Q: How does a nanobody grip a mostly helical patch where a tryptophan, a histidine and prolines lie among acidic and basic side chains? It has to cover the rings while accommodating the charges. The target is a hemerythrin domain-containing protein from Pseudobdellovibrionaceae.

Target sequence: MKYTNVLIEDHEALRKLMKQVKSARLAPAKKEKALKLFFDLLDSHTEAEEMSLYKIRKENEWLRPDILEGLQEHRIAEELMAKIKRTKKRDLREAKIKVLCDYVKHHLDEEEEKLFPHFEKTISATQSKKLQKMYLAIREKTQKHQTEISHGAL

Starting nanobody: EVQLQASGGGFVQPGGSLRLSCAASGSLSSVEMIGWFRQAPGKEREFVSAISLSRSGTSYYADSVKGRFTISRDNSKNTVYLQMNSLRAEDTATYYCAPKPKIVKNKADLYWGQGTQVTVSS

A: All structures and binding effects described here are computed, not measured. Numbering is sequential along each chain, not by an antibody scheme.

At the start, the binder's Met33, Phe37, Phe47, Ala50 and Lys100 surround target Trp62. Salt bridges join binder Lys100 to target Asp66 and binder Glu32 to target Lys114. CDR3, the third binding loop, also runs along the target's Glu113, Pro117, His118 and Lys121.

Q: How does the first round, Lys102Thr/Leu110Asn in CDR3, fare?

A: It scores below the starting design, which stays the running best. Leu110 rests against target Pro117 and Lys121, whereas asparagine makes no lasting contact. Position 102 only grazes target Lys114 either way, so lost nonpolar packing is the likelier cause. New contacts from binder Tyr111 to target Trp62 and His118 apparently do not compensate.

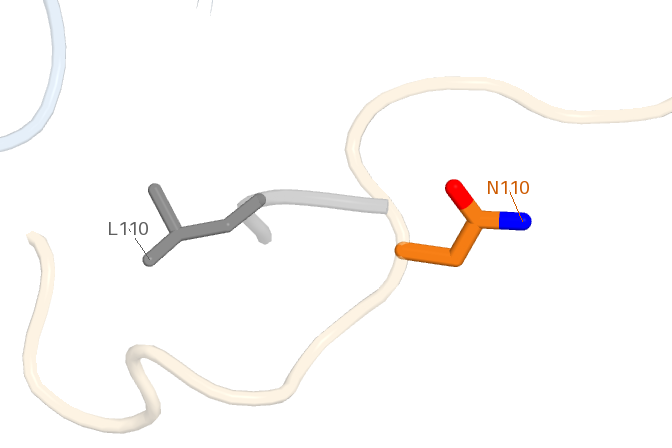
Leu110Asn, with the old binder laid onto the new pose, the old side chain gray and the new orange; target residues, blue in close-ups, are too distant to appear here. Each close-up shows one of several predicted models, with close polar atoms joined by dashes; the description keeps to bonds found in a majority of the models.

Q: What about Lys100Arg/Ile103Glu, in the same loop?

A: Predicted affinity falls sharply. No reliable pose emerges, so the new contacts are unknown. Lys100 touches target Trp62, Asp66 and His118, while Ile103 lies near target Glu113, which might repel a glutamate.

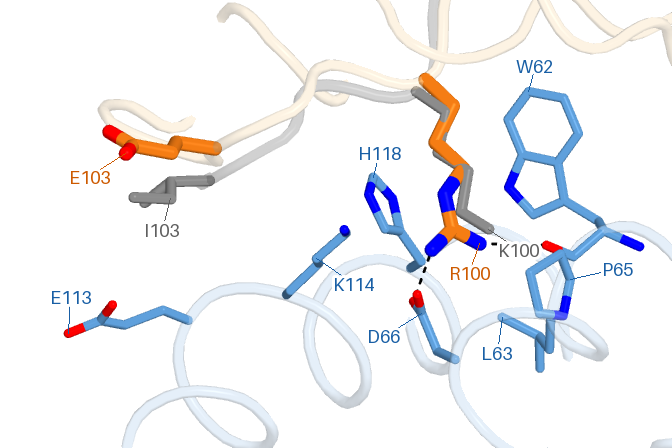
Lys100Arg/Ile103Glu with target residues including Trp62, Asp66, Glu113 and His118.

Q: And Glu32Gln/Gly35Ala, in CDR1?

A: The calculation strongly disfavors it and cannot place the binder with confidence. Glutamine lacks the charge for the salt bridge to target Lys114, and alanine adds bulk near target Trp62. Either could be responsible.

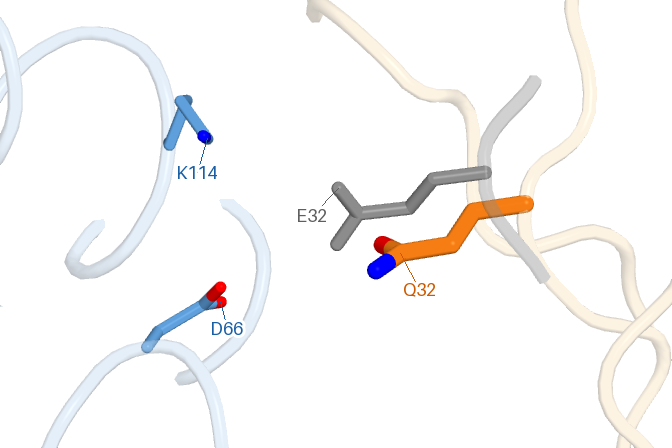
Glu32Gln beside target Asp66 and Lys114.

Q: What does Glu32Met/Ala98Pro do?

A: It comes out far behind in the prediction, with no dependable pose. Methionine also gives up the charge pairing with target Lys114. Ala98 only brushes target Trp62 and Lys121, but proline there could distort the base of CDR3.

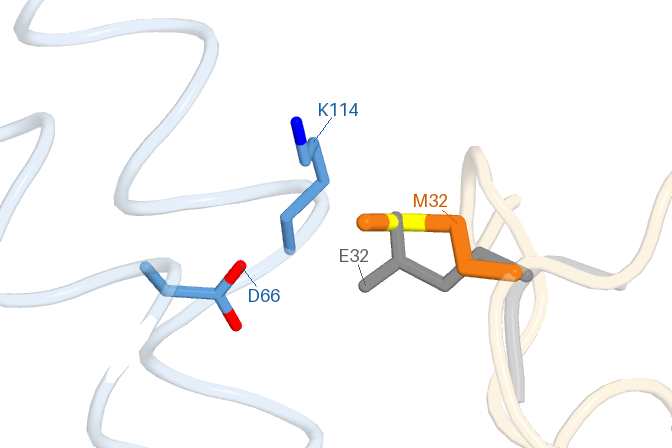
Glu32Met beside target Asp66 and Lys114.

Q: How about Ile34Tyr/Ala50Leu/Leu110Ala, one substitution in each loop?

A: This underperforms badly in silico, and its placement is uncertain. Ile34 borders target Trp62 and Ala50 lies against it, so larger residues may crowd that ring. Alanine at 110 also offers less surface to target Pro117 and Lys121.

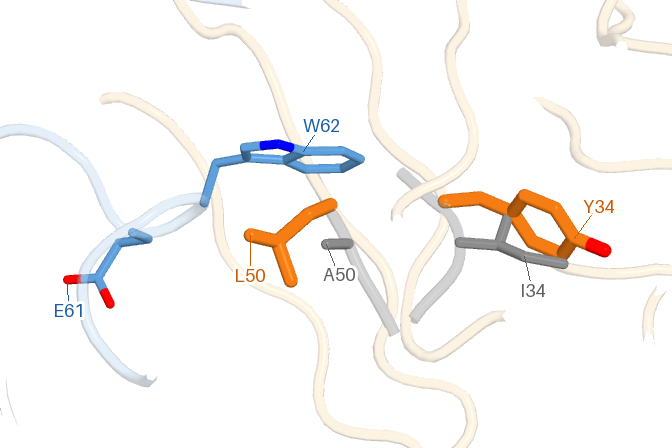
Ile34Tyr/Ala50Leu with target Glu61 and Trp62.

Q: What happens with Ala50Phe/Leu110Trp?

A: It scores far below the running best. Both positions already pack on the target, and big rigid rings may not fit there, though without a credible pose that remains a guess.

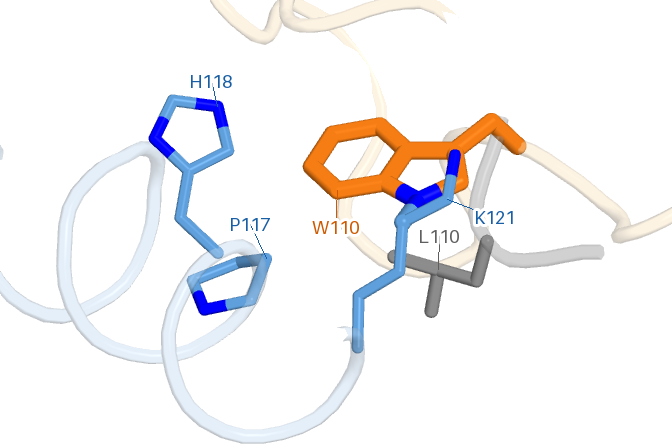
Leu110Trp with target Pro117, His118 and Lys121.

Q: And Gly35Ser/Leu110Glu?

A: Predicted affinity drops steeply, and the pose is unresolved. Glutamate might seem a partner for target Lys121, but it sacrifices leucine's nonpolar surface. Serine near target Trp62 could also contribute.

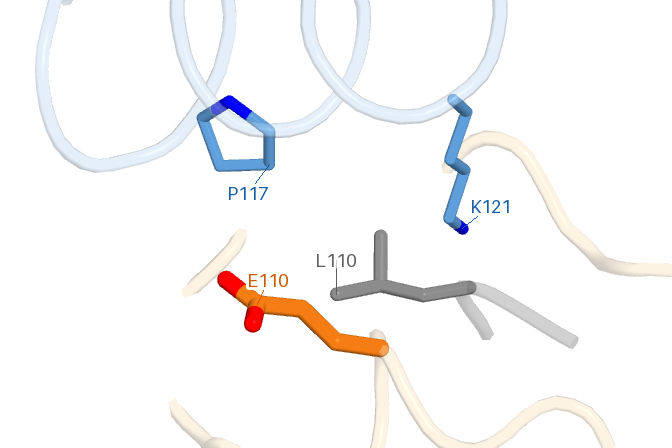
Leu110Glu with target Pro117 and Lys121.

Q: Where does Pro99Trp/Lys102Thr/Asp109Val land?

A: Far behind in the prediction, with no trustworthy pose. Pro99 and Lys102 hardly meet the target, and Asp109 bonds to target Lys121 through its backbone, so the old contacts explain little. Replacing proline may reshape CDR3.

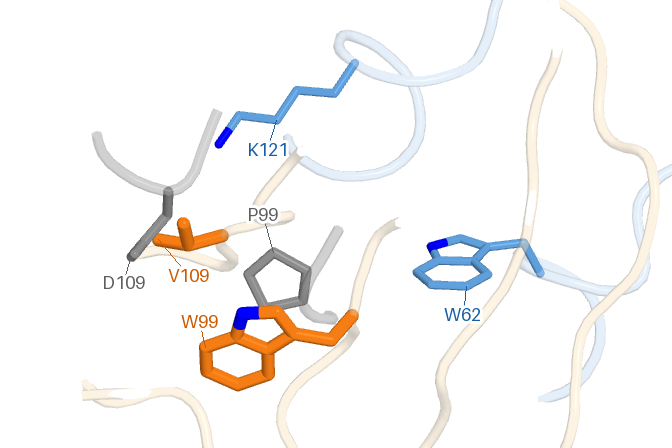
Pro99Trp/Asp109Val with target Trp62 and Lys121.

Q: What about Lys102Asp/Leu110Asp?

A: It is heavily disfavored by the calculation, which finds no convincing pose. Short, charged aspartate is probably a poor substitute for leucine against target Pro117 and Lys121, although the charge reversal at 102 cannot be separated from it.

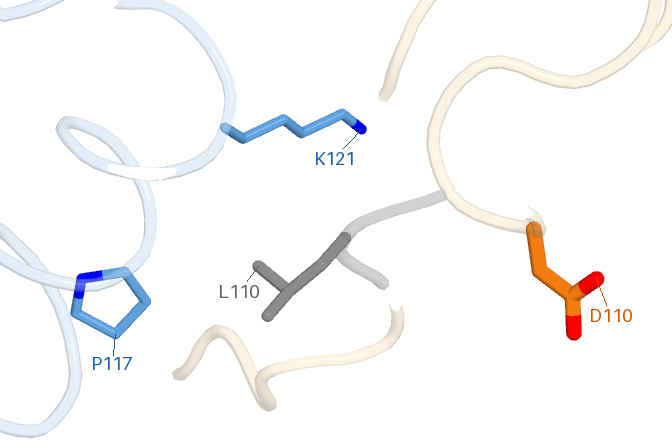
Leu110Asp laid onto the earlier design's pose, with target Pro117 and Lys121.

Q: How does Met33Asp/Ile103Lys fare?

A: Predicted affinity rises, and this becomes the running best. In CDR3, Ile103 scarcely reaches target Glu113, whereas lysine forms a salt bridge with it. In CDR1, Asp33 keeps little of methionine's packing on target Trp62, and binder Tyr60 loses contact with target Glu61. The new charge pair plausibly explains the gain, but neither substitution is tested alone.

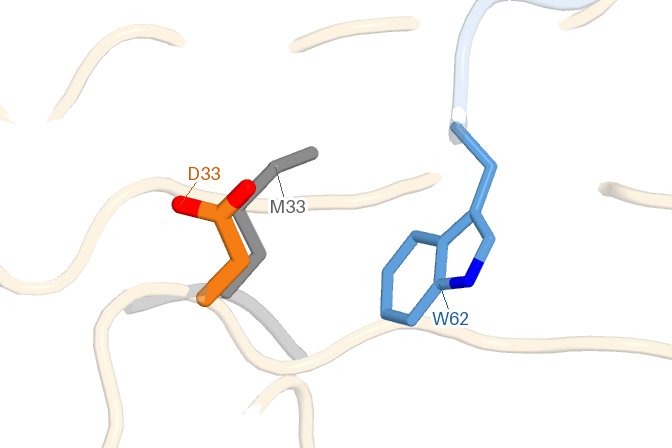
Met33Asp beside target Trp62.

Q: On that background, what does Lys100Arg/Asp109Tyr do?

A: It scores far below the running best. Asp109 has no stable contact by now, while tyrosine lies against target Pro117, His118 and Lys121 and makes a backbone hydrogen bond to that lysine. Arginine keeps the salt bridge to target Asp66, but loses the hydrogen bond to the backbone of target Trp62 and approaches the like charge of target Lys114. Binder Leu110 also leaves target Pro117. These costs may outweigh the added packing.

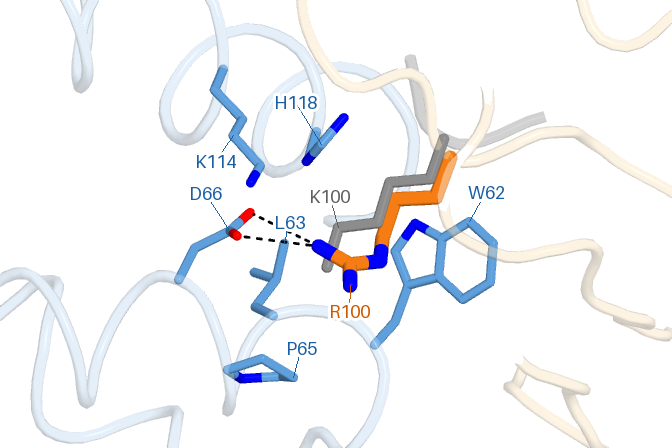
Lys100Arg with target residues including Trp62, Asp66, Lys114 and His118.

Q: And Lys100Arg/Pro101Leu/Asp109Tyr?

A: This outperforms the running best in silico, and all three substitutions carry forward. Arg100 reaches target Pro65 as well as Trp62, Asp66 and His118, and Tyr109 makes the contacts just described. Leu101 gives up proline's packing on target His118 but keeps the backbone hydrogen bond. Binder Leu110 adds contact with target Glu120, binder Tyr111 bonds through its backbone to target Lys121, and binder Tyr60 regains target Glu61.

Only Pro101Leu separates this round from the previous one, so it makes the difference in this setting. Perhaps removing proline's constraint lets the loop accommodate the two larger residues.

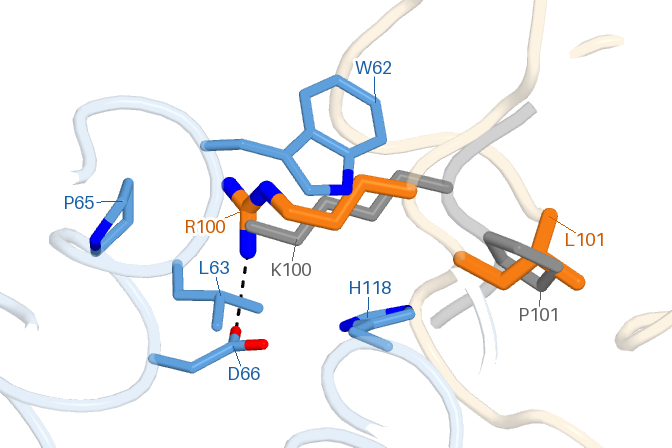
Lys100Arg/Pro101Leu with target Trp62, Leu63, Pro65, Asp66 and His118.

Q: What comes of Ala50Lys/Ala108Gly?

A: Predicted affinity falls a long way, and no pose is secure. Lysine puts a long, charged chain where Ala50 meets target Trp62. Ala108 has no regular target contact, but glycine could loosen CDR3. This round cannot distinguish the two.

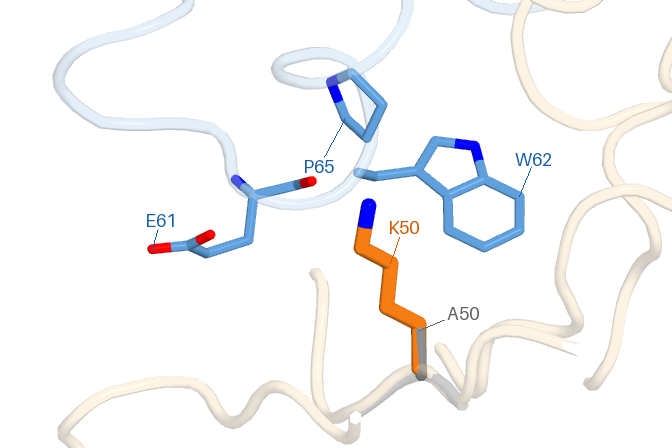
Ala50Lys laid onto the earlier design's pose, with target Glu61, Trp62 and Pro65.

Q: And Arg100Ala/Tyr109Lys?

A: It underperforms by a wide margin in silico, without a reliable pose. Alanine cannot bridge to target Asp66 or cover Trp62 as arginine does, and lysine replaces an aromatic face with a positive charge beside target Lys121. Both plausibly hurt.

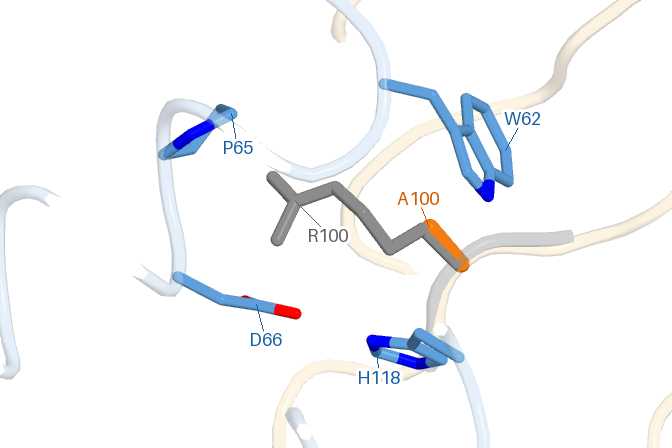
Arg100Ala laid onto the earlier design's pose, with target Trp62, Pro65, Asp66 and His118.

Q: How does Ile34Leu/Lys102Gln compare?

A: It scores about level with the running best and is not kept. Before and after, position 34 only skims target Trp62 and position 102 target Lys114, consistent with marginal roles at the interface.

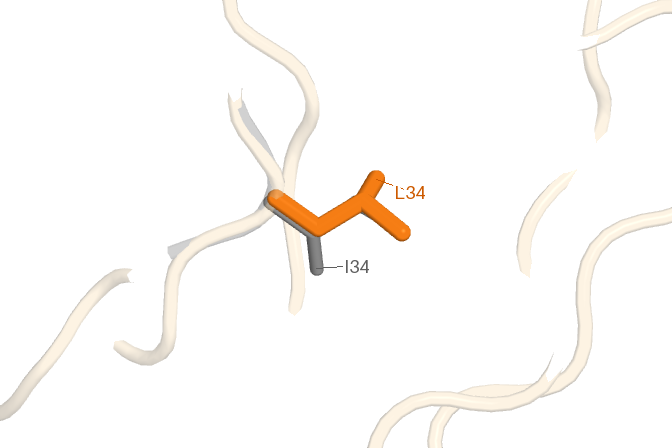
Ile34Leu, with no target residue near enough to draw.

Q: What about Ala50Lys/Asn106Ser?

A: It comes out ahead in the prediction and becomes the running best. In CDR2, Lys50 retains the packing on target Trp62 and adds a hydrogen bond to the backbone of target Glu61. A slender chain with a polar tip may fit where leucine or phenylalanine would not. Position 106 makes no steady contact either way, though an indirect effect is possible. Lysine is evidently tolerated here, which casts suspicion on Ala108Gly in the earlier pairing.

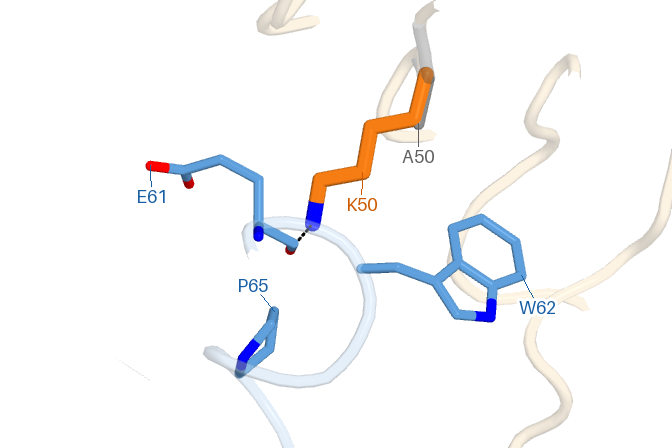
Ala50Lys with target Glu61, Trp62 and Pro65.

Q: What does Gly35Ala/Tyr109His do?

A: The calculation strongly disfavors it. Histidine keeps tyrosine's contacts and adds a hydrogen bond to the backbone of target Pro117, though binder Leu110 loses that proline. Ala35 now presses on target Trp62, while binder Asp33 and Lys50 stop packing there, Asp33 forming a hydrogen bond instead. The added methyl may disturb the fit around the ring, but histidine could share the blame.

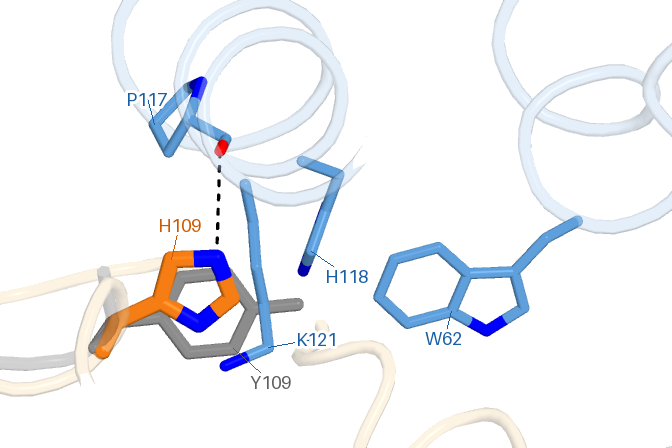
Tyr109His with target Trp62, Pro117, His118 and Lys121.

Q: And Ala98Arg/Lys102Tyr?

A: It scores far below the running best. Where alanine makes little contact, Arg98 lies against target Lys121, probably at the cost of charge repulsion. Tyr102 still only grazes target Lys114. Binder Arg100 gains hydrogen bonds, but binder Asp33 and Leu110 lose their packing on target Trp62 and Pro117, respectively.

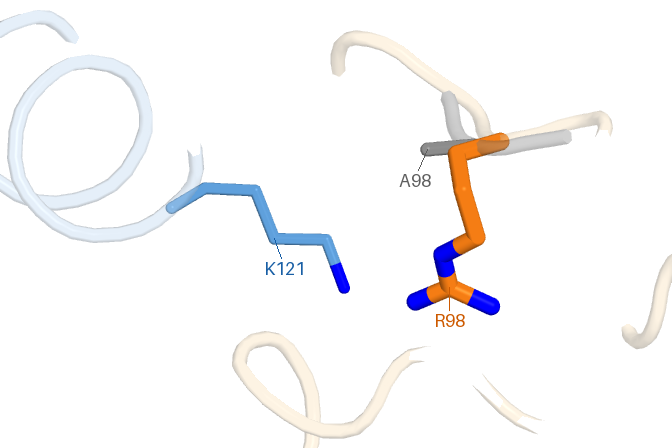
Ala98Arg beside target Lys121.

Q: Which design is best overall?

A: The one carrying Met33Asp/Ala50Lys/Lys100Arg/Pro101Leu/Ile103Lys/Asn106Ser/Asp109Tyr. It comes out far ahead of the start in the prediction, with a confidently modelled interface.

Final nanobody: EVQLQASGGGFVQPGGSLRLSCAASGSLSSVEDIGWFRQAPGKEREFVSKISLSRSGTSYYADSVKGRFTISRDNSKNTVYLQMNSLRAEDTATYYCAPRLKKVKSKAYLYWGQGTQVTVSS

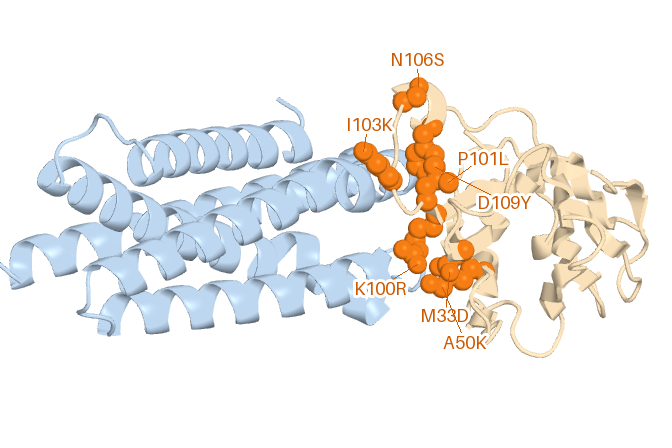
The final complex, with the target pale blue, the binder pale orange and side chains that differ from the start as orange spheres.

Q: What does this target want from a binder?

A: The predictions favor a close fit around target Trp62, supplied by binder Asp33, Lys50, Arg100 and the framework's Phe37 and Phe47. Long basic side chains seem to serve twice here, packing along their length while Lys50 bonds to the backbone of target Glu61 and Arg100 pairs with target Asp66.

Along target Pro117 to Thr122, they favor aromatic and nonpolar cover from binder Val104, Tyr109, Leu110 and Trp112, secured by backbone hydrogen bonds. The Arg100 and Tyr109 pair is favored only with leucine replacing proline at 101. Opposite charges meet nearby, with binder Glu32 at target Lys114 and binder Lys103 at target Glu113, though the latter ends as packing rather than a salt bridge.

The predictions disfavor variants that replace binder Leu110 or Glu32, enlarge Gly35, put bulky hydrophobic residues at 50, or bring positive charge beside target Lys121. Each of those changes comes with other substitutions, so these cautions are inferences from the pattern.